The target was an HPt (histidine phosphotransfer) domain-containing protein from Gilvibacter, or possibly one domain of it, with this sequence: MEQPNLDYLKEISDGQPEVIAQFVGIIKEEFPGEFEQYQQLMKEKDWQHAAAMVHKLKHKISILGLKEGRAVAVTHEDALKGGDYQHSEAFAAVLNKIEVFLKDK

The binder was a nanobody (VHH), which began as: QVQLVESGGGLVQPGGSLRLSCAASGITFDVIAMGWYRQAPGKQRELVARSFIFGSTLYADSVKGRFTISRDNDKSTVYLQMNSLKPEDTAVYYCNIKELYGAEGRALSSWGQGTQVTVSS

Structure prediction before any mutation:
């Protein structure tokens, strides 16, 4: 099972720890609020704005090296635009992995 | 499929300034980073500056304080402002972008053809 990691950030930063730390810091600052907002939009069944939040979260998922997680995010975003929330549990599992990962940083 | 067109190179005296531009087209995936590399005759290509999607930047030590990278979010264009140019900055400057690609998760790297910068008396 894939887990969040910093391999992609290391590649694009040429291993520079300052750049990696800046990215991780920005993600730690922004992700909790984005996750909470996503959950609220799903609770309100505001599918269009939830899809927009999935789009934002998709970039953080990708940067943290979650290839399967990005595929889930793409599918979920597209489904939500049509009011289909069947992928919500799979997507929430991806976000929970990120939440756990960020607490260790 | 991605095309990168550099412009703004030329001949300049030491202490002068140039601004390089790189216009990108044909982008299919999310762009995570855009930047500039350079290669002087007989040397390996080296990173000059890179701008990341979240606003972080990376500069080579030799250009810090003299060069500034910036992006035009609306035009898929990256710029390099080069001030206080030195003969050591003489090189071909290449634009580079990094794209996230689909479910495979591997970065795609695209390069321009290069633009010559010559700093000479």
């Amino acid at each position: 099972m894939e887990q969040p990691n910093l391999d992609y950030l290391k590649e694009i930063s040429d291993g520079q720890p300052e750049v990696i730390a800046q990215f991780v810091g920005i993600i730690k600052e922004e992700f909790p609020g984005e996750f909470e907002q996503y959950q609220q939009l799903m609770k309100e069944k505001d599918w269009q704005h939830a899809a927009a939040m999935v789009h934002k979260l998709k970039h953080k998922i990708s940067i943290l090296g979650l290839k399967e997680g990005r595929a889930v995010a793409v599918t979920h975003e597209d489904a939500l635009k049509g009011g289909d929330y069947q992928h919500s549990e799979a997507f929430a599992a991806v976000l929970n992995k990120i939440e756990v990962f960020l607490k260790d940083k | 499929q991605v095309q990168l067109v550099e412009s703004g190179g030329g001949l300049v005296q030491p202490g002068g300034s140039l601004r390089l531009s790189c216009a990108a087209s044909g982008i299919t995936f999310d762009v995570i980073a855009m930047g500039w590399y350079r290669q002087a005759p007989g040397k390996q290509r080296e990173l000059v500056a890179r701008s990341f999607i979240f606003g972080s930047t990376l500069y080579a030590d030799s250009v810090k304080g003299r060069f500034t990278i910036s992006r035009d979010n609306d035009k898929s264009t990256v710029y390099l402002q080069m001030n206080s140019l030195k003969p050591e900055d003489t090189a071909v400057y290449y634009c580079n972008i990094k794209e996230l690609y689909g479910a495979e998760g591997r970065a795609l790297s695209s390069w321009g053809q290069g633009t010559q910068v010559t700093v000479s008396s």

The site was mostly helical. It included the target's hydrophobic Tyr8, Ile12, Val19, Phe23, Ile26, Ile27 and Ile63, along with polar residues such as Glu11, Asp14, His59, Lys67 and Arg70. Numbering runs sequentially along each chain and follows no antibody scheme. All structures and outcomes were computed, and none was tested experimentally. Each round applied one or more swaps to the best design so far, the incumbent. The starting nanobody could not be placed on the target with confidence.

In the S56I variant, predicted binding was far stronger than at the start. The new CDR2 isoleucine lay against the target's Gln22, Phe23 and Ile26, probably supplying a hydrophobic anchor that the small, polar serine could not. The variant became the incumbent.

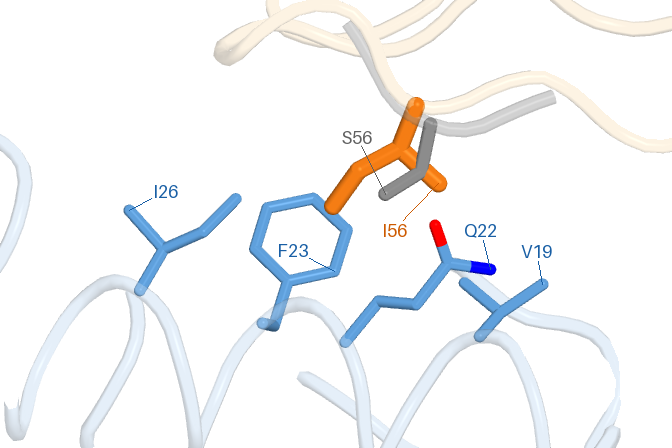
S56I is shown with the old side chain in gray, the new one in orange, and the target's Val19, Gln22, Phe23 and Ile26 in blue. Here and below, any dashes link polar atoms that lie close in one sampled model; the text counts only contacts that most of the models share.

The point to note about S109D was that it left the modelled interaction about the same. Neither serine nor aspartate at this CDR3 position made steady contact with the target, and the swap was dropped.

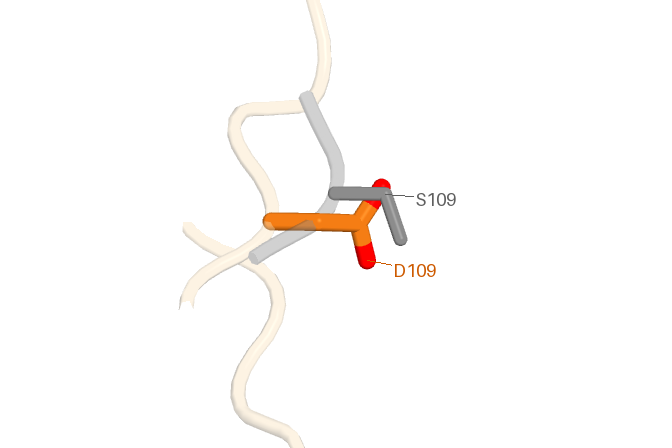
S109D is shown with no target residue near enough to draw.

The third round concerned D30W+F52L+G105L, and predicted binding improved. In CDR1, Trp30 still rested on the target's His59, without the aspartate's hydrogen bond. In CDR2, Leu52 kept contact with target Phe23 and exchanged Ser13 and Val19 for Ile12. In CDR3, where glycine had only grazed the surface, Leu105 formed a backbone hydrogen bond to target Tyr8 and spread over a patch including Ser62, Lys67 and Arg70. The binder's Tyr37 and Arg50 lost their polar links to target Asp14. No swap could be credited alone, and all three were kept.

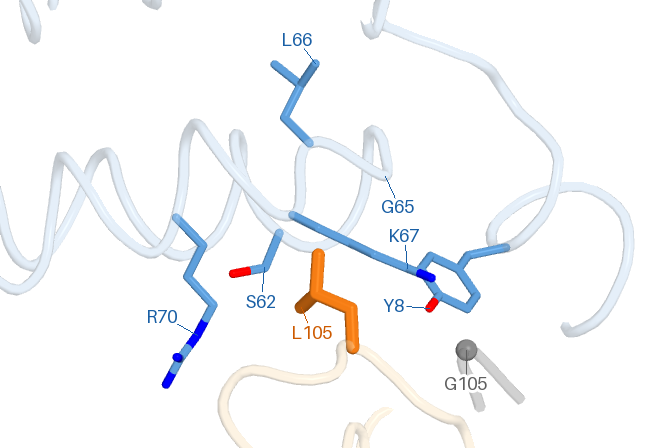
G105L is shown beside the target's Tyr8, Ser62, Lys67 and Arg70, with the old binder laid onto the new pose.

A107I read as a gain in predicted affinity. The CDR3 alanine had scarcely reached the target's Tyr8, whereas isoleucine pressed against both Tyr8 and Glu11, presumably burying more nonpolar surface. It was carried forward.

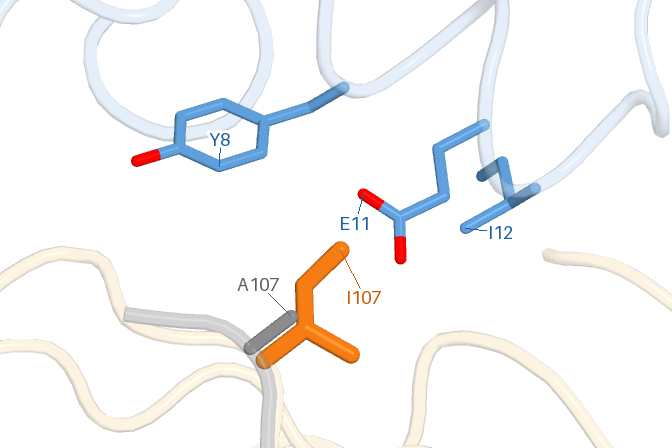
A107I is shown with the target's Tyr8, Glu11 and Ile12.

Modelled with the target, R50Y seemed no different as a binder. The CDR2 arginine had donated a hydrogen bond to the backbone of target Ile12, which tyrosine merely brushed. That bond was apparently dispensable, but the incumbent stayed.

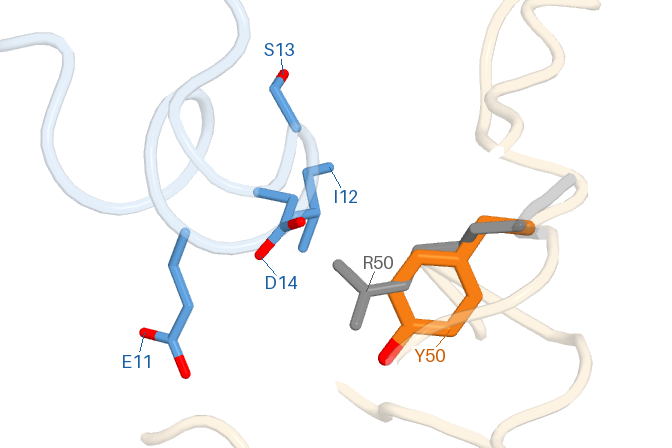
R50Y is shown with the target's Glu11, Ile12, Ser13 and Asp14.

When I32V+L52K+T57N was assessed, its computed binding was far weaker than the incumbent's, and no reliable placement emerged. Previously, CDR1 Ile32 had touched target Ile12, binder Leu52 had met target Ile12 and Phe23, and CDR2 Thr57 had lacked a steady partner. Burying a charged lysine among hydrophobic residues was a plausible cause, though not an isolated one. The set was rejected.

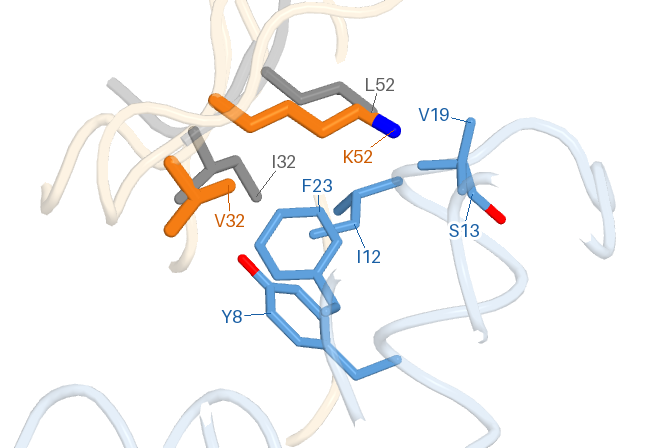
L52K and I32V are shown with the target's Tyr8, Ile12, Val19 and Phe23.

In the Y59L variant, predicted binding was about as strong as in the incumbent. The CDR2 tyrosine had only skimmed target Gln16, and leucine made no lasting contact, so little seemed at stake. The tyrosine remained.

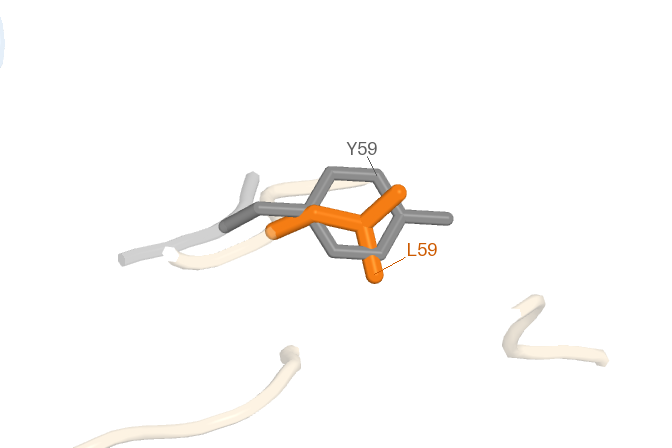
Y59L is shown with no target residue within drawing range.

The finding for L105G+S109D was that it strengthened the modelled interaction. Binder Gly105 gave up the leucine's broad packing but kept the backbone hydrogen bond to target Tyr8. Binder Leu100 gained contact with target Ile63, while binder Gly102 lost a hydrogen bond to target Arg70. The new Asp109 sat near the target's like-charged Glu11, normally an unfavorable arrangement. Glycine may have let CDR3 settle differently, but the contacts did not readily explain the gain. Both swaps entered the incumbent.

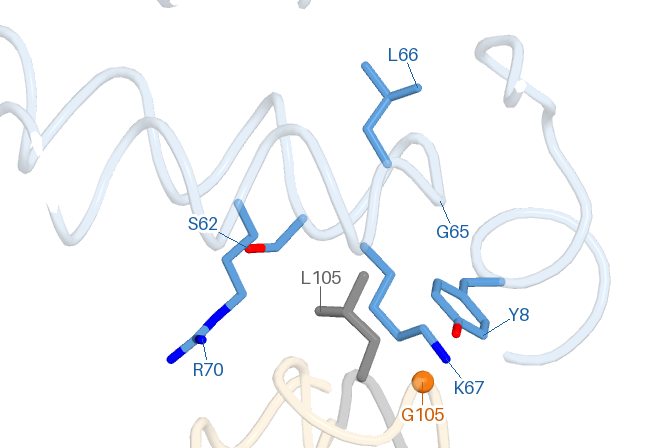
L105G is shown with the target's Tyr8, Ser62, Lys67 and Arg70.

The ninth round concerned F54P+E104D+G105I, and predicted binding worsened sharply. CDR2 Phe54 had covered the target's Phe23, Ile26 and Ile27, whereas proline only grazed Ile26. In CDR3, Asp104 remained peripheral, and Ile105 added packing on target Tyr8, Ser62, Lys67 and Arg70. The binder's Ile32 and Ile53 also parted from target Ile63. Losing the aromatic ring probably contributed, though its effect was not separable. The set was discarded.

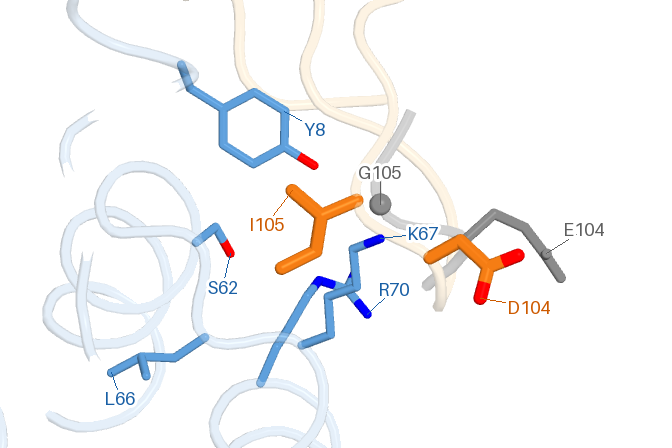
G105I and E104D are shown with the target's Tyr8, Ser62, Lys67 and Arg70.

I32V+L52A+A103G probably made no real difference to computed affinity. Binder Val32 loosened its hold on target Ile12 and Ile63, and binder Ala52 kept target Phe23 but lost Ile12. CDR3 position 103 stayed marginal. A new backbone hydrogen bond from binder Arg106 to target Tyr8 may have compensated. The smaller side chains seemed tolerated but were not adopted.

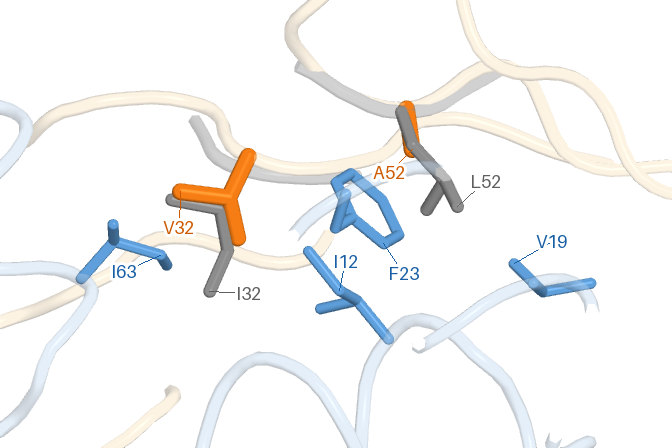
L52A and I32V are shown with the target's Ile12, Val19, Phe23 and Ile63.

Modelled with the target, I32F+L52P+I107F seemed a much weaker binder and had no dependable pose. The replaced aliphatic residues had together covered the target's Tyr8, Glu11, Ile12, Phe23 and Ile63. The rings may have crowded the interface, or proline may have distorted CDR2. The incumbent stood.

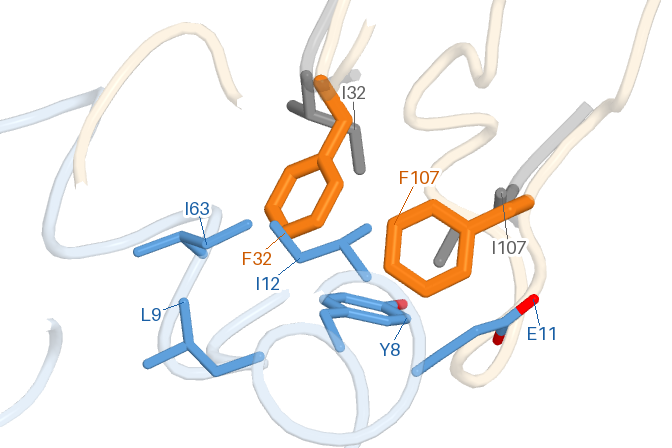
I32F and I107F are shown near the target's Tyr8, Glu11, Ile12 and Ile63, with the variant laid onto the earlier design's pose.

On assessment, W30D+I56S+I107A had far weaker predicted binding than the incumbent and could not be confidently placed. These reversions removed the side chains that had covered the target's His59 and Ile63, its Phe23 patch, and its Tyr8 and Glu11, respectively. The loss agreed with the earlier gains from each isoleucine, and the reversions were rejected.

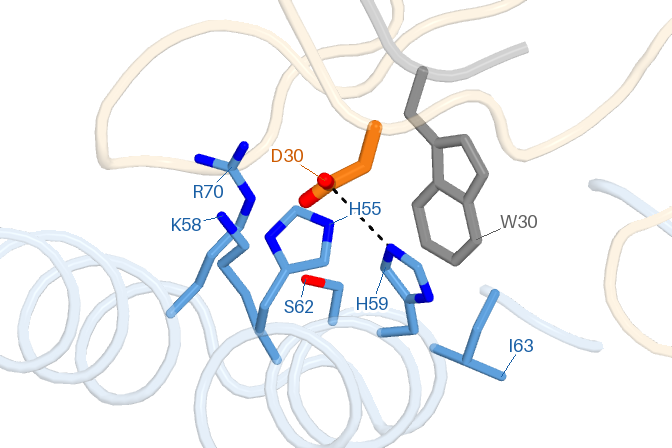
W30D is shown with the target's His59, Ser62, Ile63 and Arg70.

In the L58I+E104L variant, computed binding was about level with the incumbent's. CDR2 Ile58 retained the leucine's contacts with target Ser13 and Val19 but lost Gln16, and framework Leu47 left target Asp14. Binder Leu104, like the glutamate, hardly reached target Lys67, so its hydrophobic surface probably had little to cover. Neither swap was kept.

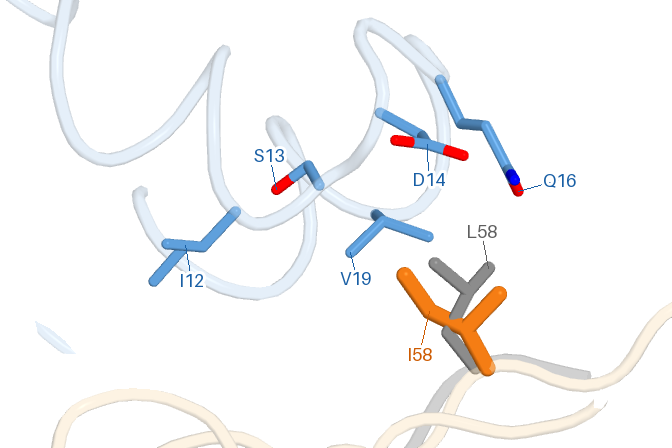
L58I is shown with the target's Ser13, Asp14, Gln16 and Val19.

What mattered about I56S+I107S was that it greatly weakened the predicted interaction, leaving no trustworthy pose. One isoleucine had rested on target Gln22, Phe23 and Ile26, the other on target Tyr8 and Glu11. Serine was presumably too small and polar to stand in, and retaining binder Trp30 did not rescue the complex. Both isoleucines stayed.

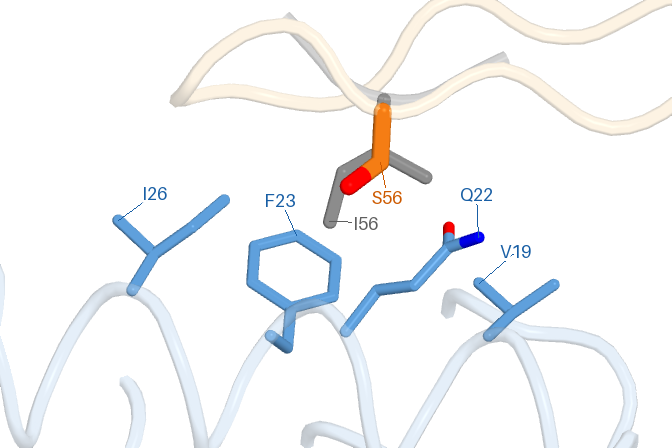
I56S is shown with the target's Val19, Gln22, Phe23 and Ile26.

The fifteenth round concerned L52F+I56F+A103V, and predicted binding fell steeply. Binder Phe52 kept the leucine's partners, binder Phe56 traded target Ile26 for Val19, and binder Val103 remained marginal. Among other shifts, binder Arg50 regained its salt bridge to target Asp14, while binder Leu100 left target Ile63. Two added rings around target Phe23 may have fitted poorly, although the contacts gave no clear cause. The set was dropped.

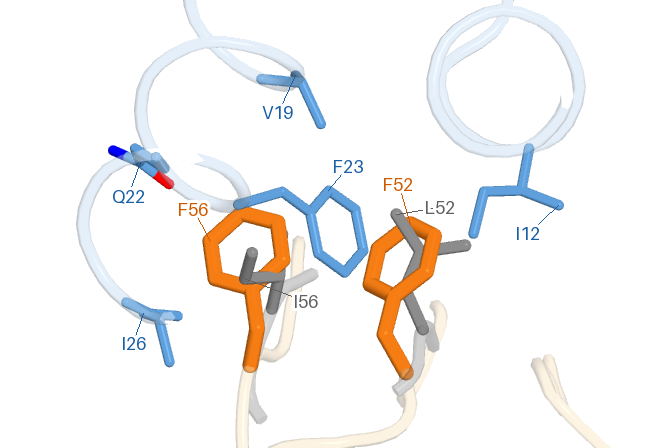
I56F and L52F are shown with the target's Ile12, Val19, Gln22, Phe23 and Ile26.

W30D+L52F+I107L read as a large loss in predicted affinity. Binder Asp30 replaced the tryptophan's packing on target His59 and Ile63 with a hydrogen bond to His59 and a salt bridge to Arg70. The binder's Phe52 and Leu107 both widened their contacts, and its Arg50 again paired with target Asp14, but its Phe54 lost target Ile27. The added contacts apparently could not replace the previous hydrophobic fit, though no single swap could be blamed. The incumbent held.

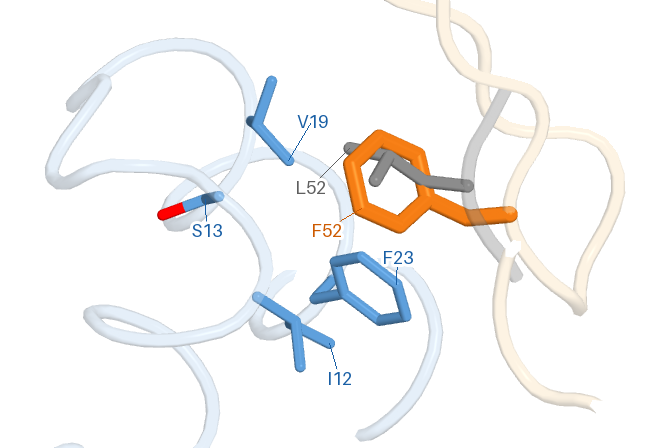
L52F is shown with the target's Ile12, Ser13, Val19 and Phe23.

Modelled with the target, F54I+G102N+G105I seemed a far weaker binder, with no well-defined placement. It removed the ring lying on target Phe23, Ile26 and Ile27, as well as two CDR3 glycines, one brushing target Lys67 and Arg70 and the other hydrogen-bonded to Tyr8. Lost packing or lost flexibility could each have been responsible, and the set was rejected.

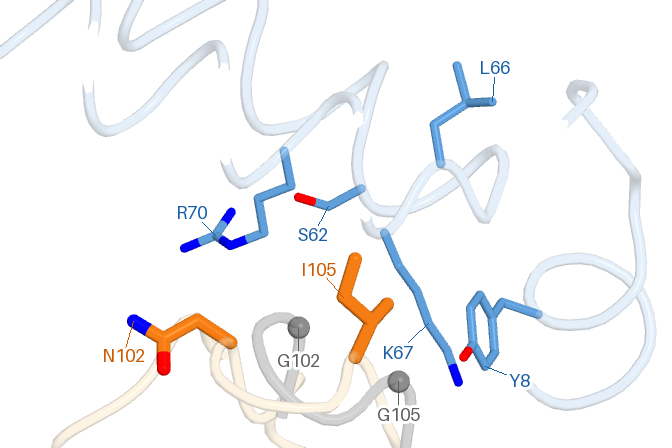
G105I and G102N are shown with the target's Tyr8, Ser62, Lys67 and Arg70.

The best design overall was therefore the incumbent from the eighth round, carrying D30W+F52L+S56I+A107I+S109D. It had a confidently modelled interface and was predicted to bind far better than the starting nanobody. Its sequence was: QVQLVESGGGLVQPGGSLRLSCAASGITFWVIAMGWYRQAPGKQRELVARSLIFGITLYADSVKGRFTISRDNDKSTVYLQMNSLKPEDTAVYYCNIKELYGAEGRILDSWGQGTQVTVSS

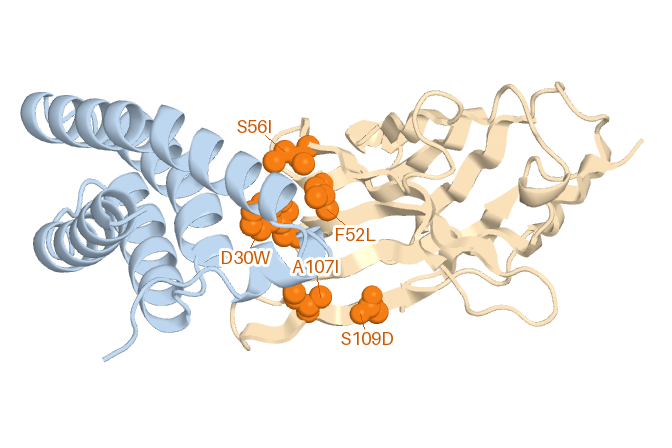
The final complex is shown with the target in pale blue, the binder in pale orange, and the side chains differing from the start as orange spheres.

The predictions favored a binder that covered the target's hydrophobic helical surface with well-fitted nonpolar side chains. The clearest evidence was for isoleucine at binder position 56, against target Phe23 and Ile26, and at 107, against target Tyr8 and Glu11. Combined swaps gave less direct support for tryptophan at binder position 30, a modest aliphatic residue at 52, phenylalanine at 54 and glycine at 105. The binder's Ile32, Ile53, Leu58 and Leu100 extended the packing, and its Lys98 formed a salt bridge with target Glu11.

The predictions disfavored serine at the isoleucine anchors, along with combinations that placed lysine or proline at binder position 52, introduced rings at 32, 52, 56 or 107, or replaced Phe54 and Gly105 together. Extra contacts, including salt bridges to target Asp14 or Arg70, were no guarantee of better predicted binding.